User: The target is a response regulator transcription factor from Mucilaginibacter.

Target sequence: MNCFIIDDEPYSIDTLSSYIQETSSLTLVGSSSSAVDGMSKVLNAGDVDLVFLDVDMPTLSGIEIAKLLPQNISVIFCTAHARYAVKAFDVQAQDFLLKPVSFPRFLQAVNKVMASRHNVHQGNIDFQADALFINPGVKGKFVQITLHNILYIEGLKNYVLIHTNDGKNFITYLTMSEIQRSLTDKGFLRIHKSYIINKSKIVAIEGNTVKIEHDIDLPIGTTYREFFLQEITKFTLQSKRKN

Starting nanobody, numbered sequentially: QVQLVESGGGLVQAGGSLRLSCAASGRTSSIHDMGWFRQAPGKEREIVGAIELSDGNTYYADSVRGRVTISRDYAQNTVYLQMNSLKPEDTAVYYCAAITGIIIDGGYDREFYQYWGQGTQVTVSS

Computed backbone of the complex, before any changes:
């Protein structure tokens, strides 16, 4: 879901940008500290799905901007002033966030928008993506990672990298074994002491190398090869024209 | 790609001050965290401090606590390291570094930083 931020306070833009970056289903496509400039960019881009919109801005209020935006663009207000909640009802905003915005409240608002848009665009199947939830405890951050967005997971000496479709890497001190257990029966395979792959992202298998999306090649470890081949055979069609 | 360029290094007397700058260019909207590291001769590269760009929160290593300040200029994609009360043991090459990854847990380990500047020399004379 493509997001744009319009807020005249730099710290508000930075906070929301960080939250969007921590949410794998969202992509930040732009921001503006000017109400008029921001509205123009949103309208001209044509691909914005969601706008985080400050209400109290110079020259043009966020309420006025919300009235001018196409109905297919969802709006979440983000303001320091609770008195605007009544006016937000009048423009049918999806949610209203009081500054300072917490990540749980941000996530609640985003999930409400995603649920609303998913139901509108549902053709045949209501997909609910499985997710990996990581709570580090020390920093107090809750991180949600949609499993479908994960390309592969890489173990390093002191930490694990979770690589996603949009190039967002999630860095954690969890072990490869802990993550492997969390992904049991979720469509992931461990192929190396240092690699877990998403089966749905496999493009080709050539020798001892798995090719995944985005031209990424990963080696199959010697001790993992037999199990990997057994698992791959379960969903592989065999051409009978090759003997 | 992200490119980082440090400036502001030089020779300074003990007790003096320096302000280092790190200008980021390229795909800077993807940067989540920026940090300053230093490497003294014969030692490993160590963190000096870091700033999380989303909320402005800063971290400082104990060895420099109270003597340095990290700040940013949003308009210029620039991060600053203000160093005061400099000591001869602060002599090192200072590196700017950036992460495009999101740190879920852990500290400010150099292994997390993907992009590095070429470094700027700071020399503190006694």
């Amino acid at each position: 879901m493509n997001c744009f931020i319009i807020d005249d306070e730099p710290y508000s833009i930075d906070t929301l940008s960080s939250y969007i970056q921590e949410t794998s289903s969202l992509t930040l496509v732009g921001s503006s500290s000017s109400a008029v400039d921001g509205m123009s960019k949103v309208l001209n881009a044509g691909d914005v799905d969601l706008v985080f919109l400050d209400v109290d801005m110079p020259t043009l209020s966020g309420i006025e901007i919300a009235k001018l935006l196409p109905q297919n663009i969802s709006v979440i207000f983000c303001t320091a002033h609770a008195r605007y909640a009544v006016k937000a009802f009048d423009v049918q905003a999806q949610d209203f966030l009081l500054k300072p915005v917490s990540f749980p409240r941000f996530l609640q608002a985003v999930n409400k928008v995603m649920a609303s848009r998913h139901n509108v665009h549902q053709g045949n199947i209501d997909f609910q993506a499985d997710a990996l939830f990581i709570n580090p405890g020390v920093k107090g951050k809750f991180v949600q990672i949609t499993l479908h967005n994960i390309l592969y997971i890489e173990g390093l000496k002191n930490y694990v990298l979770i690589h996603t479709n949009d190039g967002k890497n999630f860095i954690t001190y969890l072990t490869m074994s802990e993550i492997q257990r969390s992904l049991t029966d979720k469509g992931f395979l461990r192929i190396h002491k240092s690699y877990i792959i998403n089966k749905s992202k496999i493009v080709a298998i050539e020798g001892n190398t798995v090719k995944i999306e985005h031209d990424i090649d990963l080696p199959i470890g010697t001790t993992y090869r037999e199990f990997f081949l057994q698992e791959i055979t379960k969903f592989t069609l065999q051409s009978k024209r090759k003997n | 790609q992200v490119q980082l360029v440090e400036s502001g290094g030089g020779l300074v007397q003990a007790g003096g001050s320096l302000r280092l700058s790190c200008a980021a260019s390229g795909r800077t909207s993807s940067i989540h965290d920026m940090g300053w590291f230093r490497q003294a001769p014969g030692k490993e590269r160590e963190i000096v401090g870091a700033i999380e760009l989303s909320d402005g929160n800063t971290y400082y290593a104990d060895s420099v606590r109270g003597r340095v300040t990290i700040s940013r200029d949003y308009a210029q994609n620039t991060v600053y390291l203000q160093m005061n009360s400099l000591k001869p043991e602060d002599t090192a090459v200072y590196y700017c570094a950036a992460i495009t990854g999101i740190i879920i847990d852990g500290g400010y380990d150099r292994e997390f930083y993907q992009y590095w500047g070429q470094g700027t020399q700071v020399t503190v004379s006694s």

All structures and binding outcomes here are predicted, not measured.

What does E111R do in the first round?

Model: It ranks worse than the start. The binder's Glu111, in CDR3, hydrogen-bonds to the target's Asn158 and meets Tyr159 through packing and a backbone hydrogen bond. Arginine is longer and oppositely charged, which may upset that fit, and no reliable pose emerges.

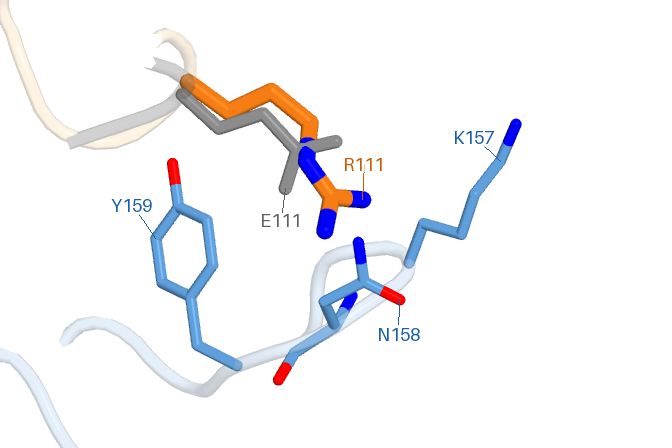
E111R laid onto the earlier pose near target Lys157, Asn158 and Tyr159, with the old side chain gray, the new one orange and target residues blue. Each close-up shows one of several predicted models, with close polar atoms joined by dashes; the text follows the consensus of the predictions, so the two can differ.

User: What about Y108Q?

Model: Predicted binding is reduced, so the start remains the best design so far. The binder's Tyr108 only grazes the target's Lys139, which hardly explains why glutamine leaves the pose uncertain.

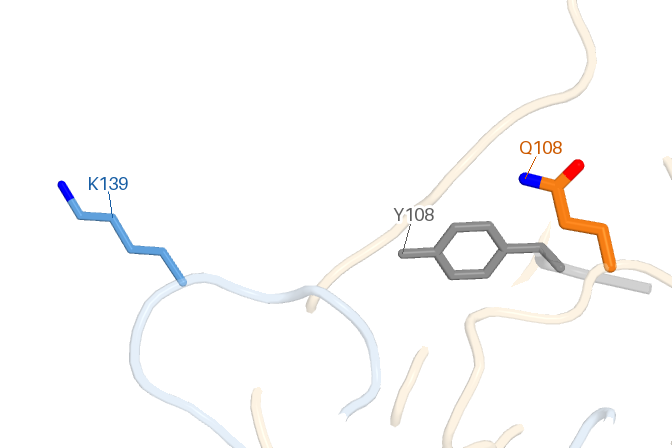
Y108Q beside target Lys139.

User: And G101Y+Y108D+E111R?

Model: This ranks better and becomes the best design so far. The binder's Gly101 only brushes the target's Asn169 and Ile171, whereas Tyr101 lies against both, plus Leu161 and His163. Asp108 has no lasting contact, and Arg111 keeps just the backbone bond to Tyr159. The pose shifts, with the binder's Ile103 replacing Ile104 against Ile171. The ring plausibly covers a partly hydrophobic patch, but no one change can take the credit.

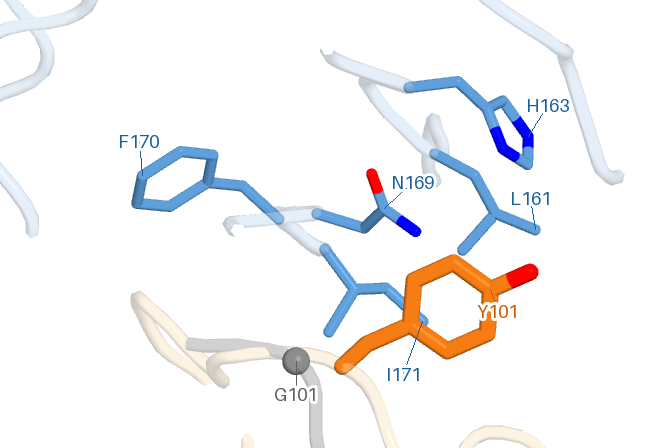
G101Y among target Leu161, His163, Asn169, Phe170 and Ile171.

User: How does Y101H+I103L+I104L fare on that design?

Model: It is inferior by the score, with no dependable pose. Besides replacing Tyr101, it reshapes the binder's Ile103 and Ile104, the latter nestled among the target's Ile134, Pro136, Val143, Phe170 and Thr172. Leucine branches differently and favors strand geometry less, which could matter, though the three effects cannot be separated.

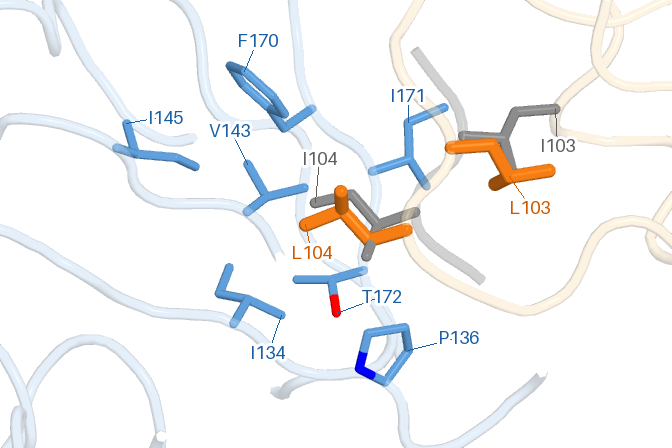
I103L and I104L near target Ile134, Pro136, Val143, Phe170, Ile171 and Thr172.

User: What happens with I103L+G106A+F112L?

Model: Predicted affinity decreases sharply, and the binder is no longer placed with confidence. Its Ile103 rests on the target's Ile171, Gly106 skims Tyr173, and Phe112 lies across Tyr159, Ile171 and Tyr173. Altered packing or a stiffer loop could be responsible.

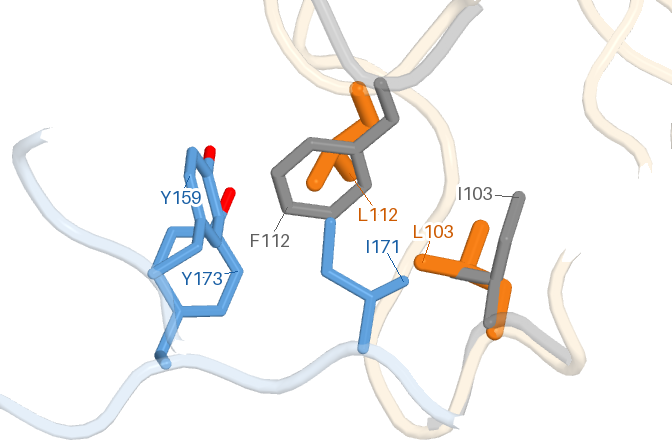
F112L and I103L by target Tyr159, Ile171 and Tyr173.

User: What does G107K do?

Model: It ranks far worse and yields no trustworthy pose. The binder's Gly107 has no consistent contact with the target, so the contacts offer no explanation.

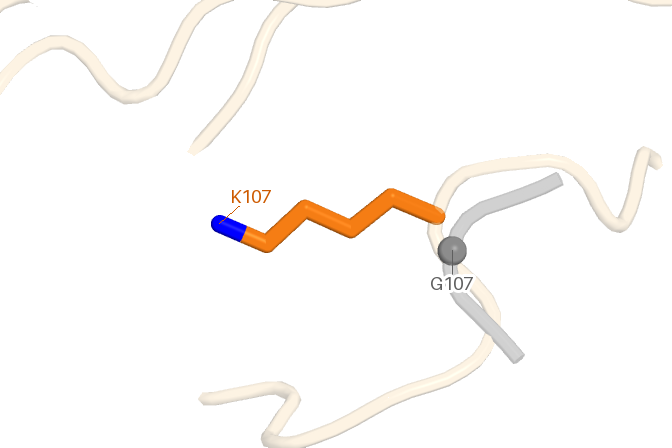
G107K laid onto the earlier pose, with no target residue close enough to draw.

User: And Y101E?

Model: This is predicted to destabilize the complex greatly, leaving the pose unresolved. The binder loses the ring that covers the target's Leu161 and Ile171, and a carboxylate is probably a poor neighbor for those nonpolar side chains.

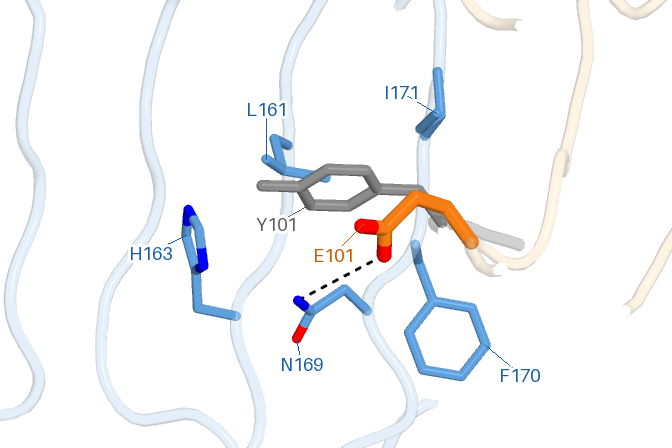
Y101E near target Leu161, His163, Asn169 and Ile171.

User: How about D105T?

Model: Predicted binding is essentially unchanged, so the change is not kept. Like Asp105, the binder's Thr105 touches the target's Pro136 and hydrogen-bonds to Thr172 and the Tyr173 backbone. Packing against those last two fades, as does Arg111's bond to Tyr159. A neutral hydroxyl apparently serves as well as the acid.

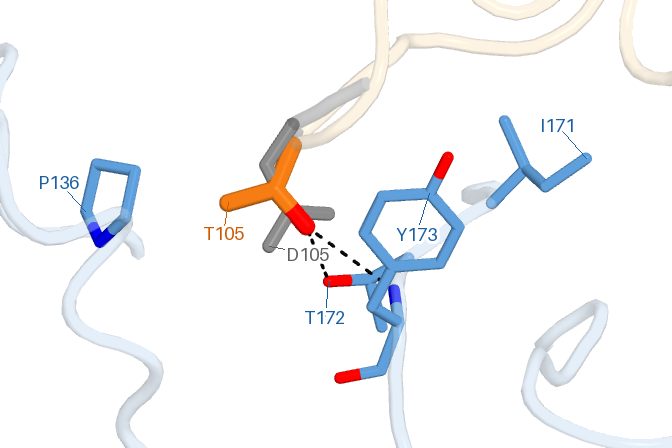
D105T beside target Pro136, Thr172 and Tyr173.

User: And D105E?

Model: It ranks about level and is also set aside. The longer Glu105 packs against the target's Pro136 and Tyr173 but loses both hydrogen bonds, and Arg111's bond goes too. Meanwhile the target's Lys141 gains a salt bridge with the binder's Glu52 and a backbone bond with Ile104, perhaps compensating.

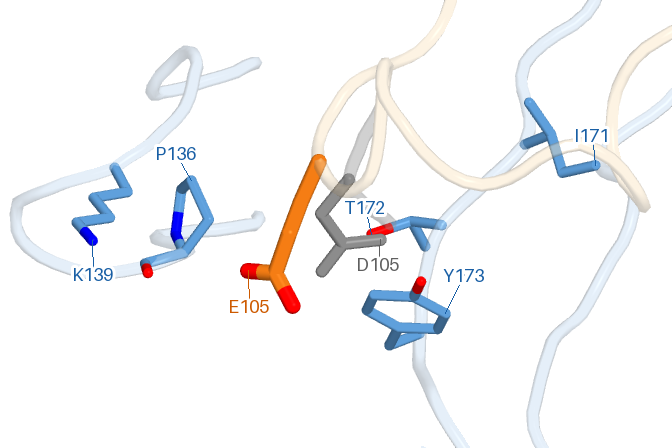
D105E near target Pro136, Lys139, Thr172 and Tyr173.

User: What comes of D105N+G106W+R111K?

Model: Predicted affinity decreases, and no convincing pose forms. The changes affect the binder's hydrogen-bonding Asp105, its Gly106 beside the target's Tyr173, and its Arg111 at Tyr159. Tryptophan might crowd the loop, but it is not tested alone.

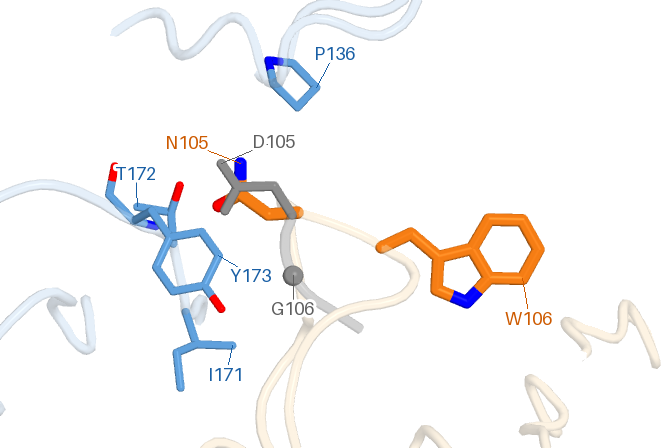
D105N and G106W laid onto the earlier pose near target Pro136, Thr172 and Tyr173.

User: What about Y101R?

Model: It is far inferior by the score, with the placement uncertain. Both charges now fare badly at binder position 101, suggesting that the patch around the target's Leu161 and Ile171 prefers an uncharged partner.

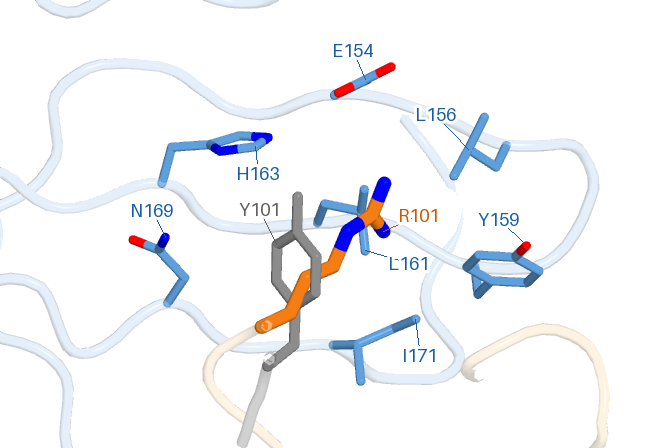
Y101R laid onto the earlier pose near target Glu154, Leu161, His163, Asn169 and Ile171.

User: How does I99T do?

Model: Predicted binding is improved, making this the best design so far. The binder's Ile99, in CDR3, scarcely reaches the target's Ile171, and Thr99 makes no regular contact. Binder Glu52 and Ile104 gain the salt bridge and backbone bond to Lys141, while Asp105 leaves Pro136 and Arg111 loses its bond to Tyr159. The smaller, polar residue may act indirectly, by changing how the loop sits.

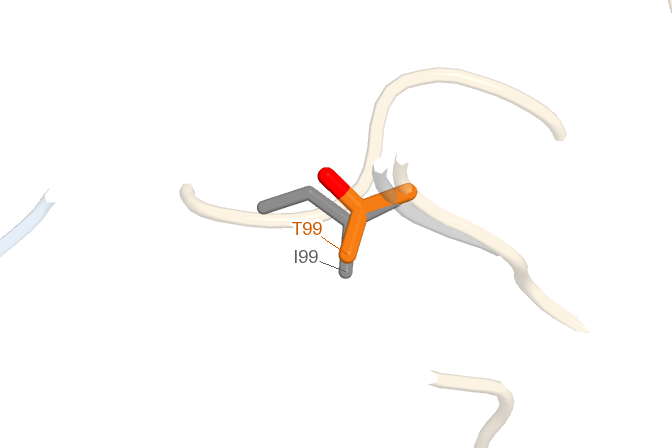
I99T with the old binder laid onto the new pose and no target residue close enough to draw.

User: And S54K?

Model: Predicted affinity stays about the same, and the change is dropped. The binder's Ser54, in CDR2, has no stable contact, and lysine only just reaches the target's Glu22, without forming a salt bridge.

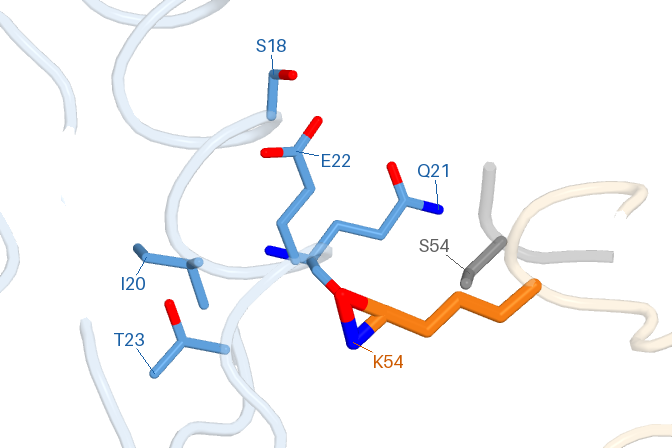
S54K near target Gln21, Glu22 and Thr23.

User: What does F112L do alone?

Model: It ranks about the same, so Phe112 stays. The binder's Leu112 still meets the target's Tyr159 and Ile171 but not Tyr173. Binder Asp109 switches its hydrogen bond from Tyr173 to Tyr159 and packs there, while Ile104 regains Ile171. In this design, a nonpolar side chain seems sufficient without a ring.

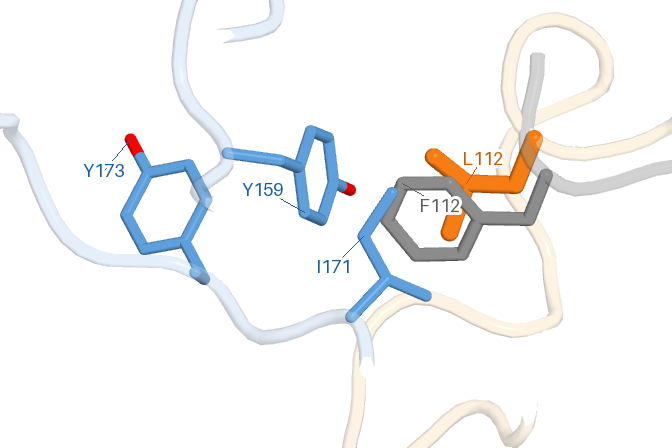
F112L beside target Tyr159, Ile171 and Tyr173.

User: What about G107K with Thr99 present?

Model: Now it is predicted to stabilize the complex, and it joins the best design so far. Like the glycine, the binder's Lys107 holds no contact with the target. Asp105 returns to the target's Pro136, and both bonds to Lys141 disappear. These contacts do not explain the gain. Only I99T separates this from the earlier attempt, so the effect appears to depend on the rest of the loop.

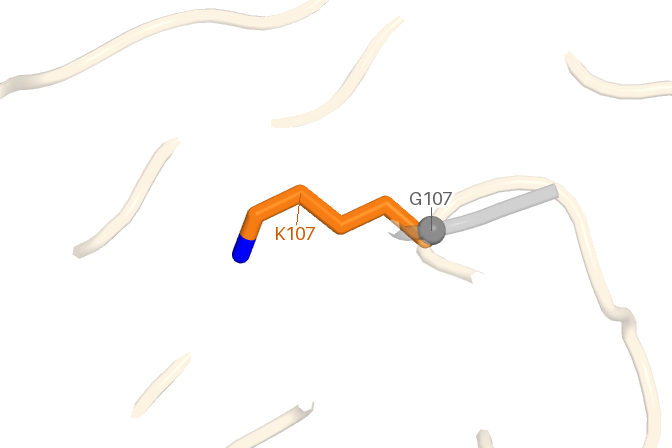
G107K, with no target residue close enough to draw.

User: And D105I?

Model: That ranks worse. The binder's Ile105 keeps the target's Pro136 and Tyr173 and adds Ile134, but can hydrogen-bond to Thr172 and Tyr173 only through its backbone. Since threonine and glutamate are tolerated in an earlier design, the site seems to prefer polarity to extra hydrophobic contact.

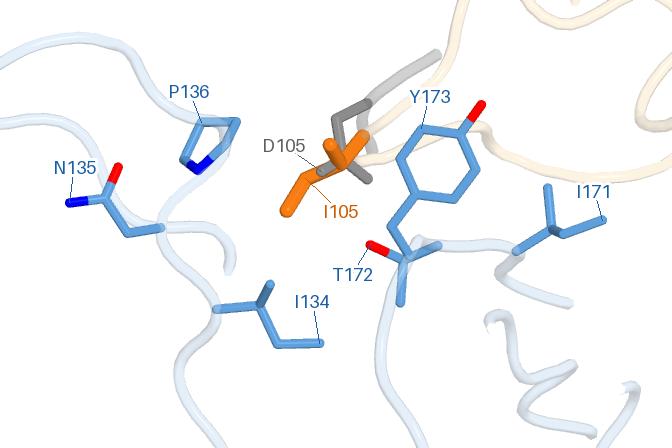
D105I among target Ile134, Pro136, Thr172 and Tyr173.

User: How does I102N fare?

Model: Predicted binding is greatly reduced, and no credible pose remains. The binder's Ile102 leans on the target's Lys168 and Phe170 while its backbone pairs with Asn169 and Ile171. Asparagine is polar and less suited to a strand, so it probably weakens both packing and pairing.

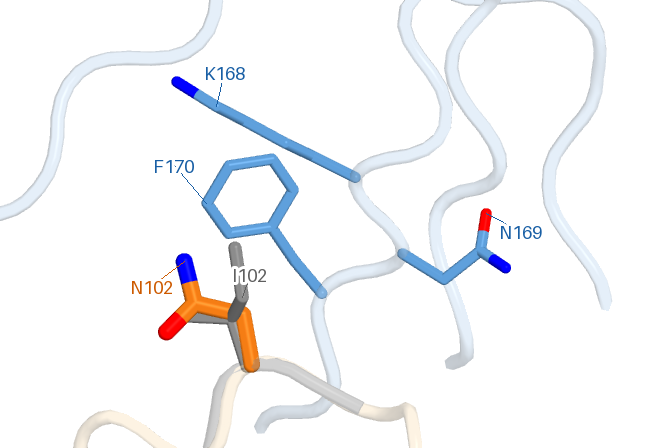
I102N laid onto the earlier pose near target Lys168, Asn169 and Phe170.

User: Which design is best overall?

Model: The one carrying I99T+G101Y+G107K+Y108D+E111R. It ranks far better than the start, and its interface is predicted with confidence.

Final sequence: QVQLVESGGGLVQAGGSLRLSCAASGRTSSIHDMGWFRQAPGKEREIVGAIELSDGNTYYADSVRGRVTISRDYAQNTVYLQMNSLKPEDTAVYYCAATTYIIIDGKDDRRFYQYWGQGTQVTVSS

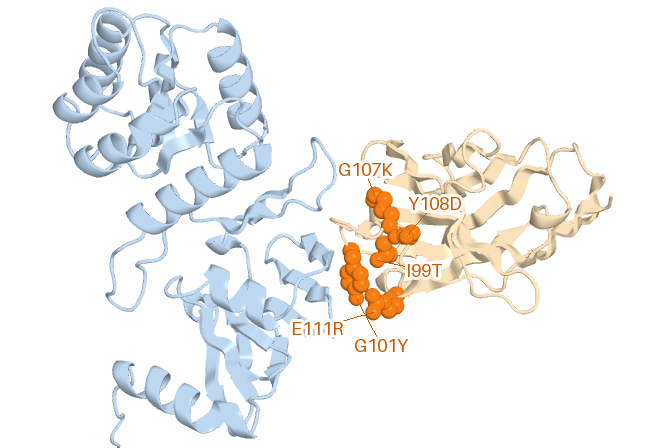
The final complex, with the target pale blue, the binder pale orange and side chains that differ from the start as orange spheres.

User: What does this target want from a binder?

Model: The predictions favor a CDR3 that pairs with the target's strand around Asn169 to Ile171, through the backbones of binder Ile102 and Ile104. Their branched hydrophobic side chains cover Phe170, with Ile104 also reaching Ile134, Pro136 and Val143. Binder Ile103 rests on Ile171, and the uncharged ring of Tyr101 covers Leu161 and Ile171.

Binder position 105 favors a polar residue near the target's Thr172 and Tyr173, and position 112 accepts phenylalanine or leucine against Tyr159 and Ile171. At the edge, binder Asp109 hydrogen-bonds to Tyr173, while Arg111 bonds to Asn158 and lies against Tyr159.

The predictions disfavor charge at binder position 101, asparagine at 102 and isoleucine at 105. Combinations altering Ile103, Ile104 or Gly106 also lose, though the culprits are unresolved. Thr99 and Lys107 help without steady contact, but Lys107, like Arg111, ranks worse in another setting, so such changes are best judged with the whole loop.